# Minibinder variants against A7UA95

The binder covered a surface of the target, UniProt A7UA95, where a helical face carrying both nonpolar and polar side chains met a short, cysteine-rich strand and its neighbouring loops. All structures and outcomes here were computed predictions, with no experimental check.

Target sequence: ASLSLLSISDLVPDLQFIFFWMSNAIEILYFIQQKSPAYMQTIELMDDKAGSKESLLSATISANEEAMTILEEVIMYTFQQCVYYITKTLYVVLPGLLDCNPFGTEPSSEQCRRAAGVCVCAVCVMPEAVRRVVSVFQTTSDLLQQYQVHSEIQSQMFAYLFFFTNVSLFNQLIDKGPARGWFQRSRVLQIQASVKILLDWAKGAGHNHLAQKFFAKFCSTVTILASPPQQLSQMSWKALCAEHPSLKPVQLHRILTQYQLMAELGPLPIWQPSSEDEAYIYRTVDLLESFENH

Starting binder: SMTYYVIIRTDNPEDLERIAERLRELAREMGLRVEEVIREGDTLLVIIKGTPEQVERFRREVEEWLKSQGIDARVIVLEV

This is the structural model for those sequences.
């Protein structure tokens, strides 16, 4: 197998199959919920010649409950399978956001005009690494719309995809950032620009609120790291916590430590944790996020 | 106002210091706030805050100046 098997397009046939059954199960569940009262009412009006009316009502209630339980299990299972395939692809493509250079993409197309040796780009070209991530989100959106999946289920799926993106990028930055040079000033600004492209997609797709809620930890991290040193050093620990509530004390402490090192602000601590938080800045078990947030 | 990254790349890195000085001067003349100027290799990144109209005028002034100096450079403007 080639690395191309990691493309979302290779998974589309499997996803189409799963979305087909999920959508059908949702429609059948909705039909039972909407039509069951009328059917029960029809039974109530039946001629009860053999005294079997109460038995039929009880059997109908039991059958409806069993059917709805089965359908809910099918919906949950198919949702989990969709998420599994989509996040398998996301896991592979997301690290590229941390390594790409959105400022270094060569504008070699007609989008750039040249005058006396100056090339001015009218439109920025999306880096390949960013395009791969956006393609996963866009393909998911297209499939959900194609199969007319209920809006509540669509929201749950994108909420999870933003959560997964958040955890994956945050953990890689914290874990690999020092060795990869990802805390260097220019690198952080490049990461911020790449993340902005994904956030713009989310806004255009009507998912801005989900991205704001579930992608918050990574975005807060990048916002802090992108801050000019003079501005950031003037902020107290409490002010930073208030502006970035998604970050745990150990996480904020680690981010500020890396910032201070890479901005060459000297060895003496600049930000003093509150007495309330001081016990928590050493909780290394809380440093990385879990993908199992229900 | 909004934050913009103005990225200037050139095959002649020796020009970057002169370019950076001109960009600071131009921003001052236009009342734009320059948050940071970062040089890395052949790339100059200028972080500014302003309105889209101010930034577009800034872009045009930079392009005109580069032409007047005969500097072969690429200018990219990104809203962040």
């Amino acid at each position: 197998a080639s690395l191309s098997l990691l493309s979302i397009s290779d998974l589309v046939p499997d996803l189409q199959f799963i979305f087909f059954w999920m959508s059908n199960a949702i429609e059948i569940l909705y039909f039972i919920q909407q039509k069951s009262p009328a059917y029960m009412q029809t039974i109530e009006l039946m001629d009860d010649k053999a005294g079997s009316k109460e038995s039929l009502l009880s059997a109908t209630i039991s059958a409806n409950e069993e059917a709805m339980t089965i359908l809910e299990e099918v919906i949950m299972y198919t949702f989990q399978q969709c998420v599994y395939y989509i996040t398998k692809t996301l896991y592979v493509v997301l690290p590229g956001l941390l390594d790409c250079n959105p400022f270094g993409t060569e504008p070699s197309s007609e989008q750039c005009r040249r005058a006396a040796g100056v090339c001015v780009c009218a439109v920025c070209v999306m880096p390949e690494a960013v395009r791969r991530v956006v393609s996963v989100f866009q393909t998911t959106s297209d499939l959900l719309q194609q199969y007319q999946v209920h809006s509540e289920i669509q929201s749950q799926m994108f909420a999870y995809l933003f959560f997964f993106t958040n955890v994956s990028l945050f953990n890689q930055l914290i874990d690999k950032g020092p060795a990869r040079g990802w805390f260097q000033r220019s690198r952080v600004l490049q990461i911020q620009a790449s993340v902005k492209i994904l956030l713009d997609w989310a806004k255009g797709a009507g998912h801005n609120h989900l991205a704001q809620k579930f992608f918050a930890k990574f975005c807060s991290t990048v916002t802090i790291l992108a801050s000019p040193p003079q501005q950031l050093s003037q902020m107290s620990w409490k002010a930073l916590c208030a502006e970035h509530p998604s970050l745990k004390p150990v996480q904020l402490h680690r981010i500020l430590t890396q910032y201070q090192l890479m901005a060459e602000l000297g060895p003496l601590p600049i930000w003093q944790p509150s007495s309330e938080d001081e016990a928590y800045i050493y909780r290394t078990v809380d440093l990385l996020e879990s993908f199992e947030n229900h | 106002s909004m934050t913009y990254y103005v990225i200037i790349r050139t095959d002649n890195p020796e020009d970057l210091e002169r370019i950076a000085e001109r960009l600071r001067e131009l921003a001052r003349e236009m009342g734009l706030r320059v948050e940071e100027v970062i040089r890395e290799g052949d790339t100059l990144l200028v972080i500014i805050k302003g309105t889209p109209e101010q930034v577009e005028r800034f872009r045009r002034e930079v392009e005109e100046w580069l032409k007047s100096q005969g500097i072969d450079a690429r200018v990219i403007v990104l809203e962040v």

The binder had 80 residues, so every residue numbered above 100 here belongs to the target. Initially, binder Y5, I7, L45, I47 and L78 lay against target F103 and L189, while binder strand 4 paired with the target backbone from G117 to C121. Each variant was made from the best design so far, called the parent sequence.

## 1. R9->E, I47->Y and I76->V

Together, R9->E, I47->Y and I76->V left computed binding about the same, and none was kept. On strand 1, E9 lost the arginine's hydrogen bond to the target G104 backbone. On strand 3, Y47 left L189 to lie against P228 and hydrogen-bond to Q231, while V76 on strand 4 met F103. The binder shifted and its E36 lost a salt bridge to target R185, so gains and losses may have cancelled.

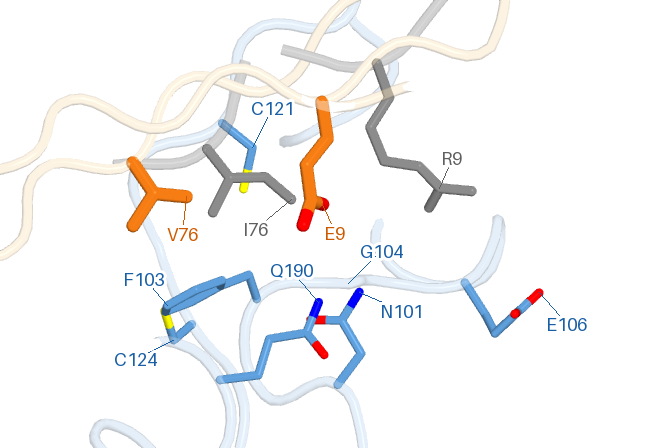
R9->E and I76->V near target F103, G104 and C124, with old side chains gray, new ones orange and target residues blue. The close-ups each come from a single predicted structure, whose polar contacts are dashed; the discussion ignores those that don't recur across predictions.

## 2. R9->L, T43->Y and I76->V

The variant with R9->L, T43->Y and I76->V was a poorer predicted binder and was dropped. Leucine could not supply the side-chain hydrogen bond that R9 had made to target G104, whereas T43 and I76 had little contact to lose. The binder could not be placed reliably, leaving the cause uncertain.

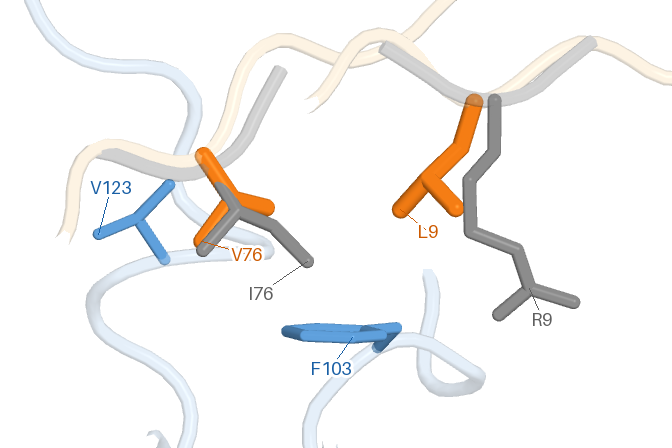
I76->V and R9->L with target F103 and V123, the old binder overlaid on the new pose.

## 3. I47->Y, K49->E and I76->V

Combining I47->Y, K49->E and I76->V was predicted to weaken binding, so the parent sequence stood. I47 had rested on target L189, while K49, also on strand 3, had no stable partner. The charge reversal may have mattered, but the new binding geometry was too uncertain to tell.

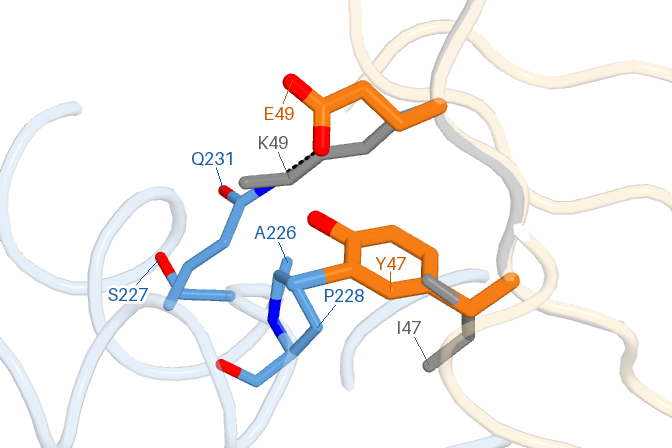
I47->Y and K49->E near target P228 and Q231, with the old binder superimposed on the new pose.

## 4. L45->Y, I47->Y and I76->V

With L45->Y, I47->Y and I76->V, the modelled interface improved, and all three entered the parent sequence. On strand 3, Y45 kept the leucine's contacts with target F103 and L189, added S186 and hydrogen-bonded to Q190. Y47 again traded L189 for P228 and Q231, and V76 only grazed the target. The latter two mutations had brought no gain in variants 1 and 3, which pointed to Y45 without isolating it.

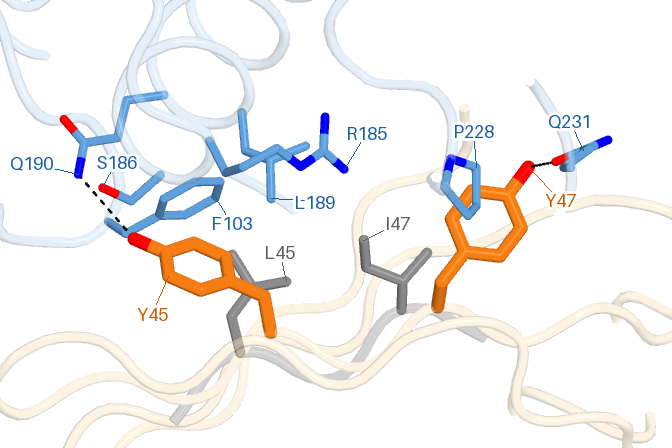
L45->Y and I47->Y among target F103, L189, Q190, P228 and Q231.

## 5. D72->H

D72->H made no appreciable difference to the ranking and was not retained. The aspartate, in a binder loop, had only brushed target G117, whereas histidine lay against C119. Binder V75, however, lost its backbone hydrogen bond to C121, suggesting that contacts along this edge were merely redistributed.

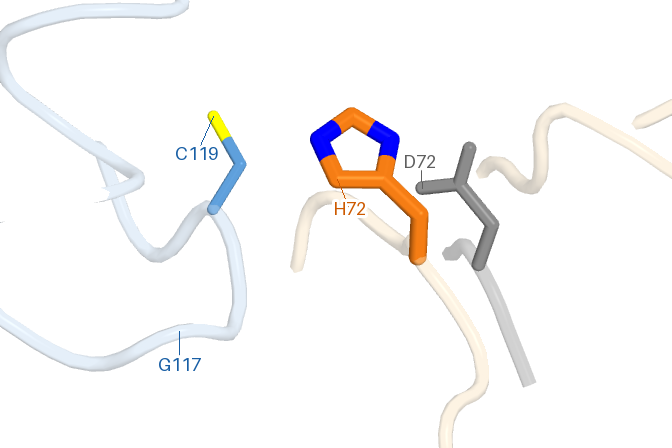
D72->H beside target G117 and C119.

## 6. Y47->I and R74->T

Computed binding went up sharply with Y47->I and R74->T, and both were carried forward. The restored isoleucine gave up target P228 and Q231 to return to L189, and binder Y5 regained its original hydrogen bond to Q192. On strand 4, R74 had reached target T105, E106 and P107, while T74 just skimmed C119. Nonpolar packing on L189 may have seated the sheet better, although the two mutations were not separated.

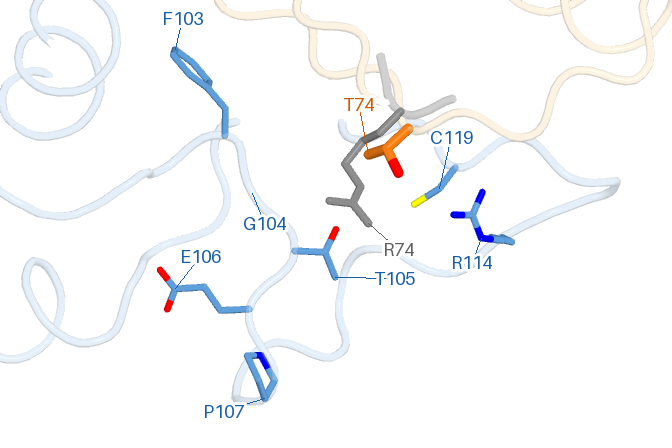
R74->T near target T105, E106, P107 and C119.

## 7. Y45->F

Y45->F gave a far poorer predicted binder, so tyrosine stayed. Phenylalanine still touched target F103, S186 and L189 but lacked the hydroxyl that had bonded to Q190. Binder contacts with G117, V118 and V120 also disappeared. Since only the hydroxyl was removed, its hydrogen bond probably helped hold the binder in position.

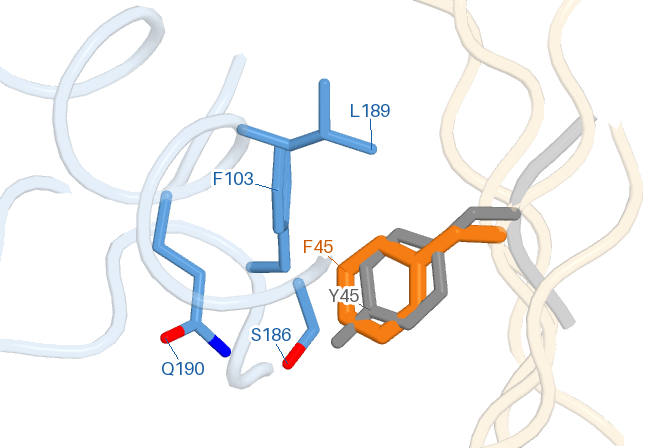
Y45->F amid target F103, S186, L189 and Q190.

## 8. T43->Y

On its own, T43->Y ranked better and joined the parent sequence. Threonine at this strand 3 position had made no lasting contact. Tyrosine reached target F103 and hydrogen-bonded to N101, while binder R9 gained a salt bridge to E106. A long aromatic side chain with a polar tip appeared to suit this pairing of a target ring and amide.

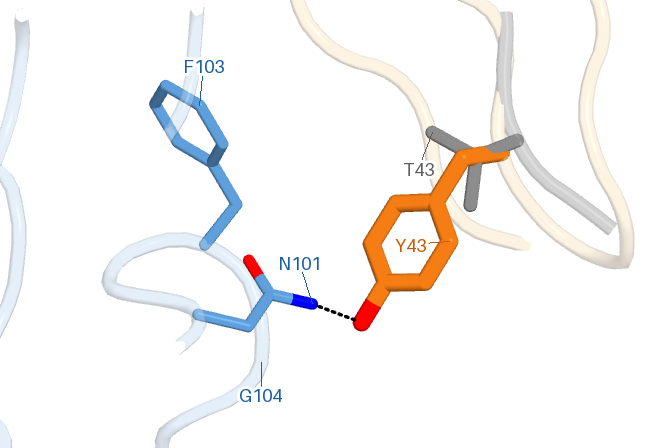
T43->Y next to target N101, F103 and G104.

## 9. K67->E

After K67->E, computed binding was essentially level, and the parent sequence was unchanged. The lysine on helix 2 had lain along target A115, A116 and V118, of which glutamate kept only V118. New contacts from binder R59 and V76 may have compensated, or charge may have mattered little beside these uncharged residues.

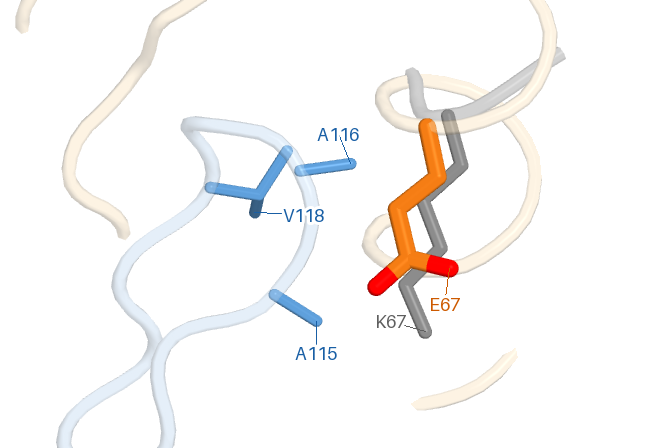
K67->E alongside target A115, A116 and V118.

## 10. I38->L, E40->Q and T74->R

The combination of I38->L, E40->Q and T74->R ranked about even with the parent sequence and was set aside. On strand 2, L38 kept target R185 and added S186, while Q40 preserved the hydrogen bond to S186, which evidently needed no charge. R74 hydrogen-bonded to the backbone of F103 and T105, yet these additions brought no net predicted benefit.

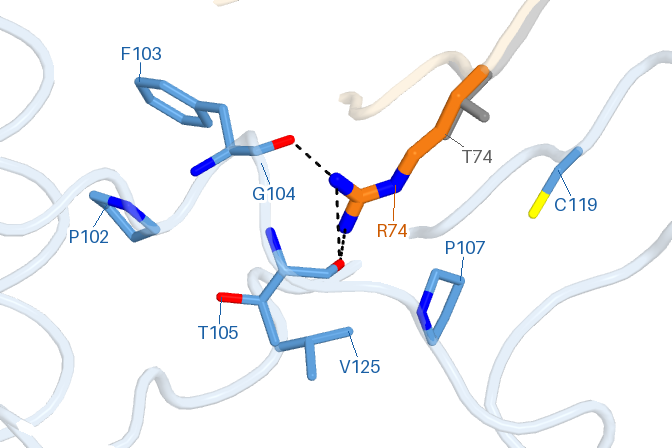
T74->R with target F103, T105, P107 and C119.

## 11. I7->V, E40->T and L78->F

I7->V, E40->T and L78->F were together predicted to strengthen binding, and all were adopted. On strand 4, F78 retained the leucine's contacts with target F103, C124, A193 and K196 and extended to I197. V7 still met F103, and T40 touched S186 without the former hydrogen bond. The larger ring plausibly filled this mostly nonpolar patch better, perhaps with room made by the smaller valine, but no mutation was tested alone.

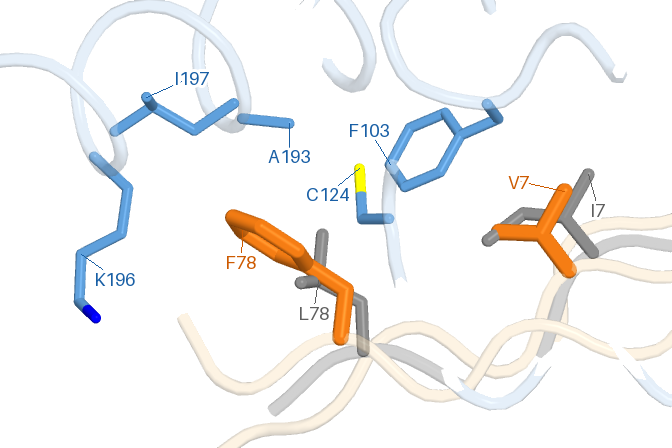
L78->F and I7->V by target F103, C124, A193, K196 and I197.

## 12. K49->T and T74->R

With K49->T and T74->R, the modelled interface was neither better nor worse, and neither mutation was kept. Position 49 remained at the fringe of target Q231. R74 formed a salt bridge with E106 and leaned on P107, but gave up the threonine's backbone pairing with C119, apparently an even trade.

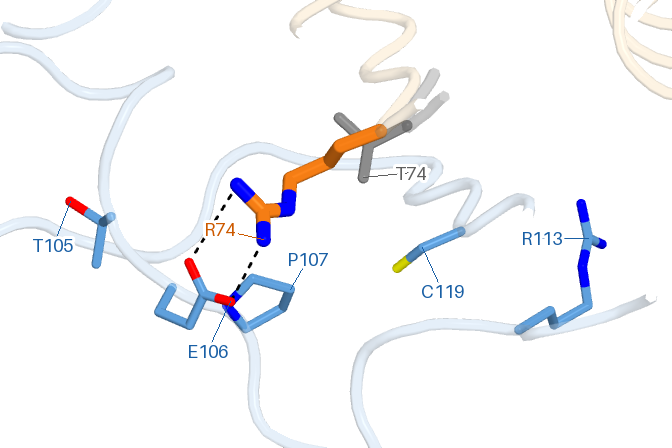
T74->R near target E106, P107, R113 and C119.

## 13. D11->Q and E36->L

D11->Q with E36->L sent computed binding steeply down, and the pair was discarded. Binder loop residue D11 had no consistent contact, whereas E36 on strand 2 had formed a salt bridge with target R185 and touched P228 and P229. Losing that charge pair was the likelier cause, though the mutations came together and no dependable pose emerged.

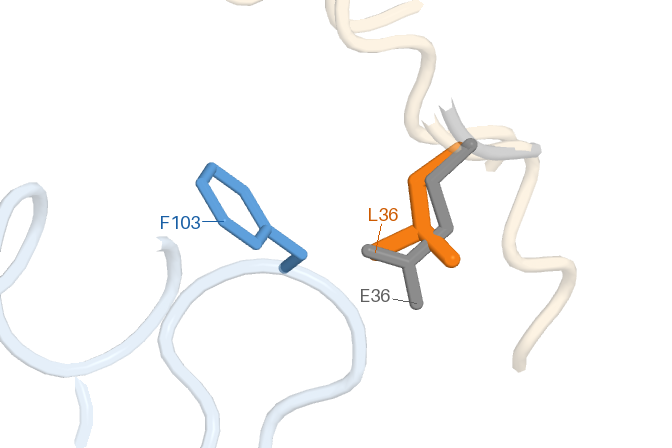
E36->L with target F103, the old binder overlaid on the new pose.

## 14. L66->E and I71->T

The variant carrying L66->E and I71->T ranked slightly worse and was not adopted. On helix 2, E66 reached target V118, which the leucine had not steadily touched. In the following loop, T71 replaced a glancing contact with a backbone hydrogen bond to V118. Salt bridges to target R113 and R114 also appeared, while binder T40 lost S186. The contacts did not readily explain the small decline.

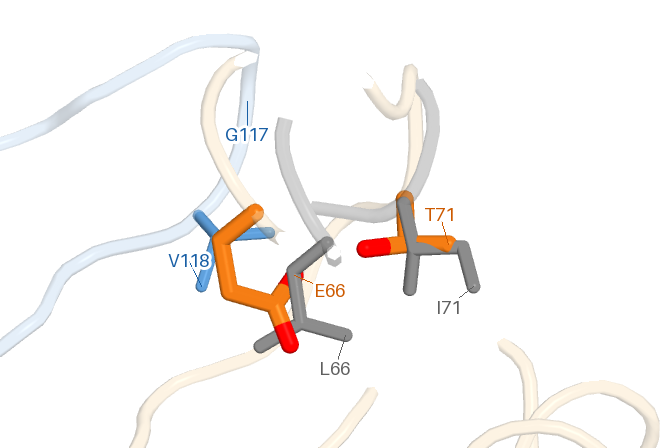
L66->E and I71->T beside target G117 and V118.

## What the predictions favored

Variant 11 was the best overall and a far better predicted binder than the start. It carried I7->V, E40->T, T43->Y, L45->Y, R74->T, I76->V and L78->F.

Final binder: SMTYYVVIRTDNPEDLERIAERLRELAREMGLRVEEVIRTGDYLYVIIKGTPEQVERFRREVEEWLKSQGIDATVVVFEV

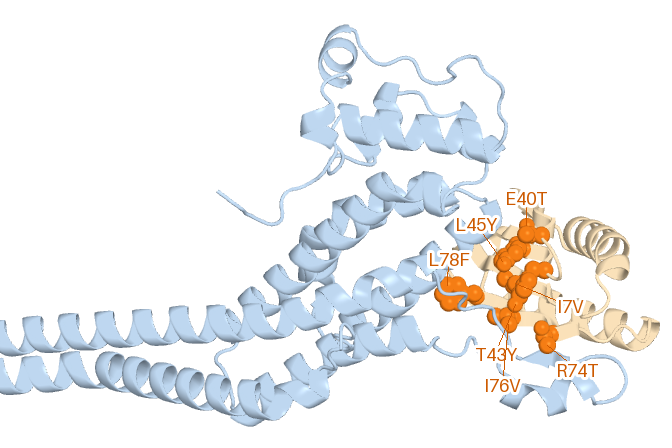
The final complex, with the target pale blue, the binder pale orange and side chains differing from the start as orange spheres.

The predictions favored a binder sheet that covered target F103 and L189 with nonpolar side chains and hydrogen-bonded to their polar neighbours. The clearest evidence was for tyrosines at binder positions 45 and 43, reaching Q190 and N101 respectively. Combined mutations also supported isoleucine at 47 against L189, phenylalanine at 78 near A193 and I197, a compact aliphatic residue at 7, and an acid at 36 opposite R185.

The changes to avoid were removal of the Y45 hydroxyl and, less certainly, loss of the charge at 36 or a bulky ring at 47. Binder positions 67, 72 and 74 tolerated other polar side chains, but extra contacts with the target's loops and short strand from that region did not raise predicted binding.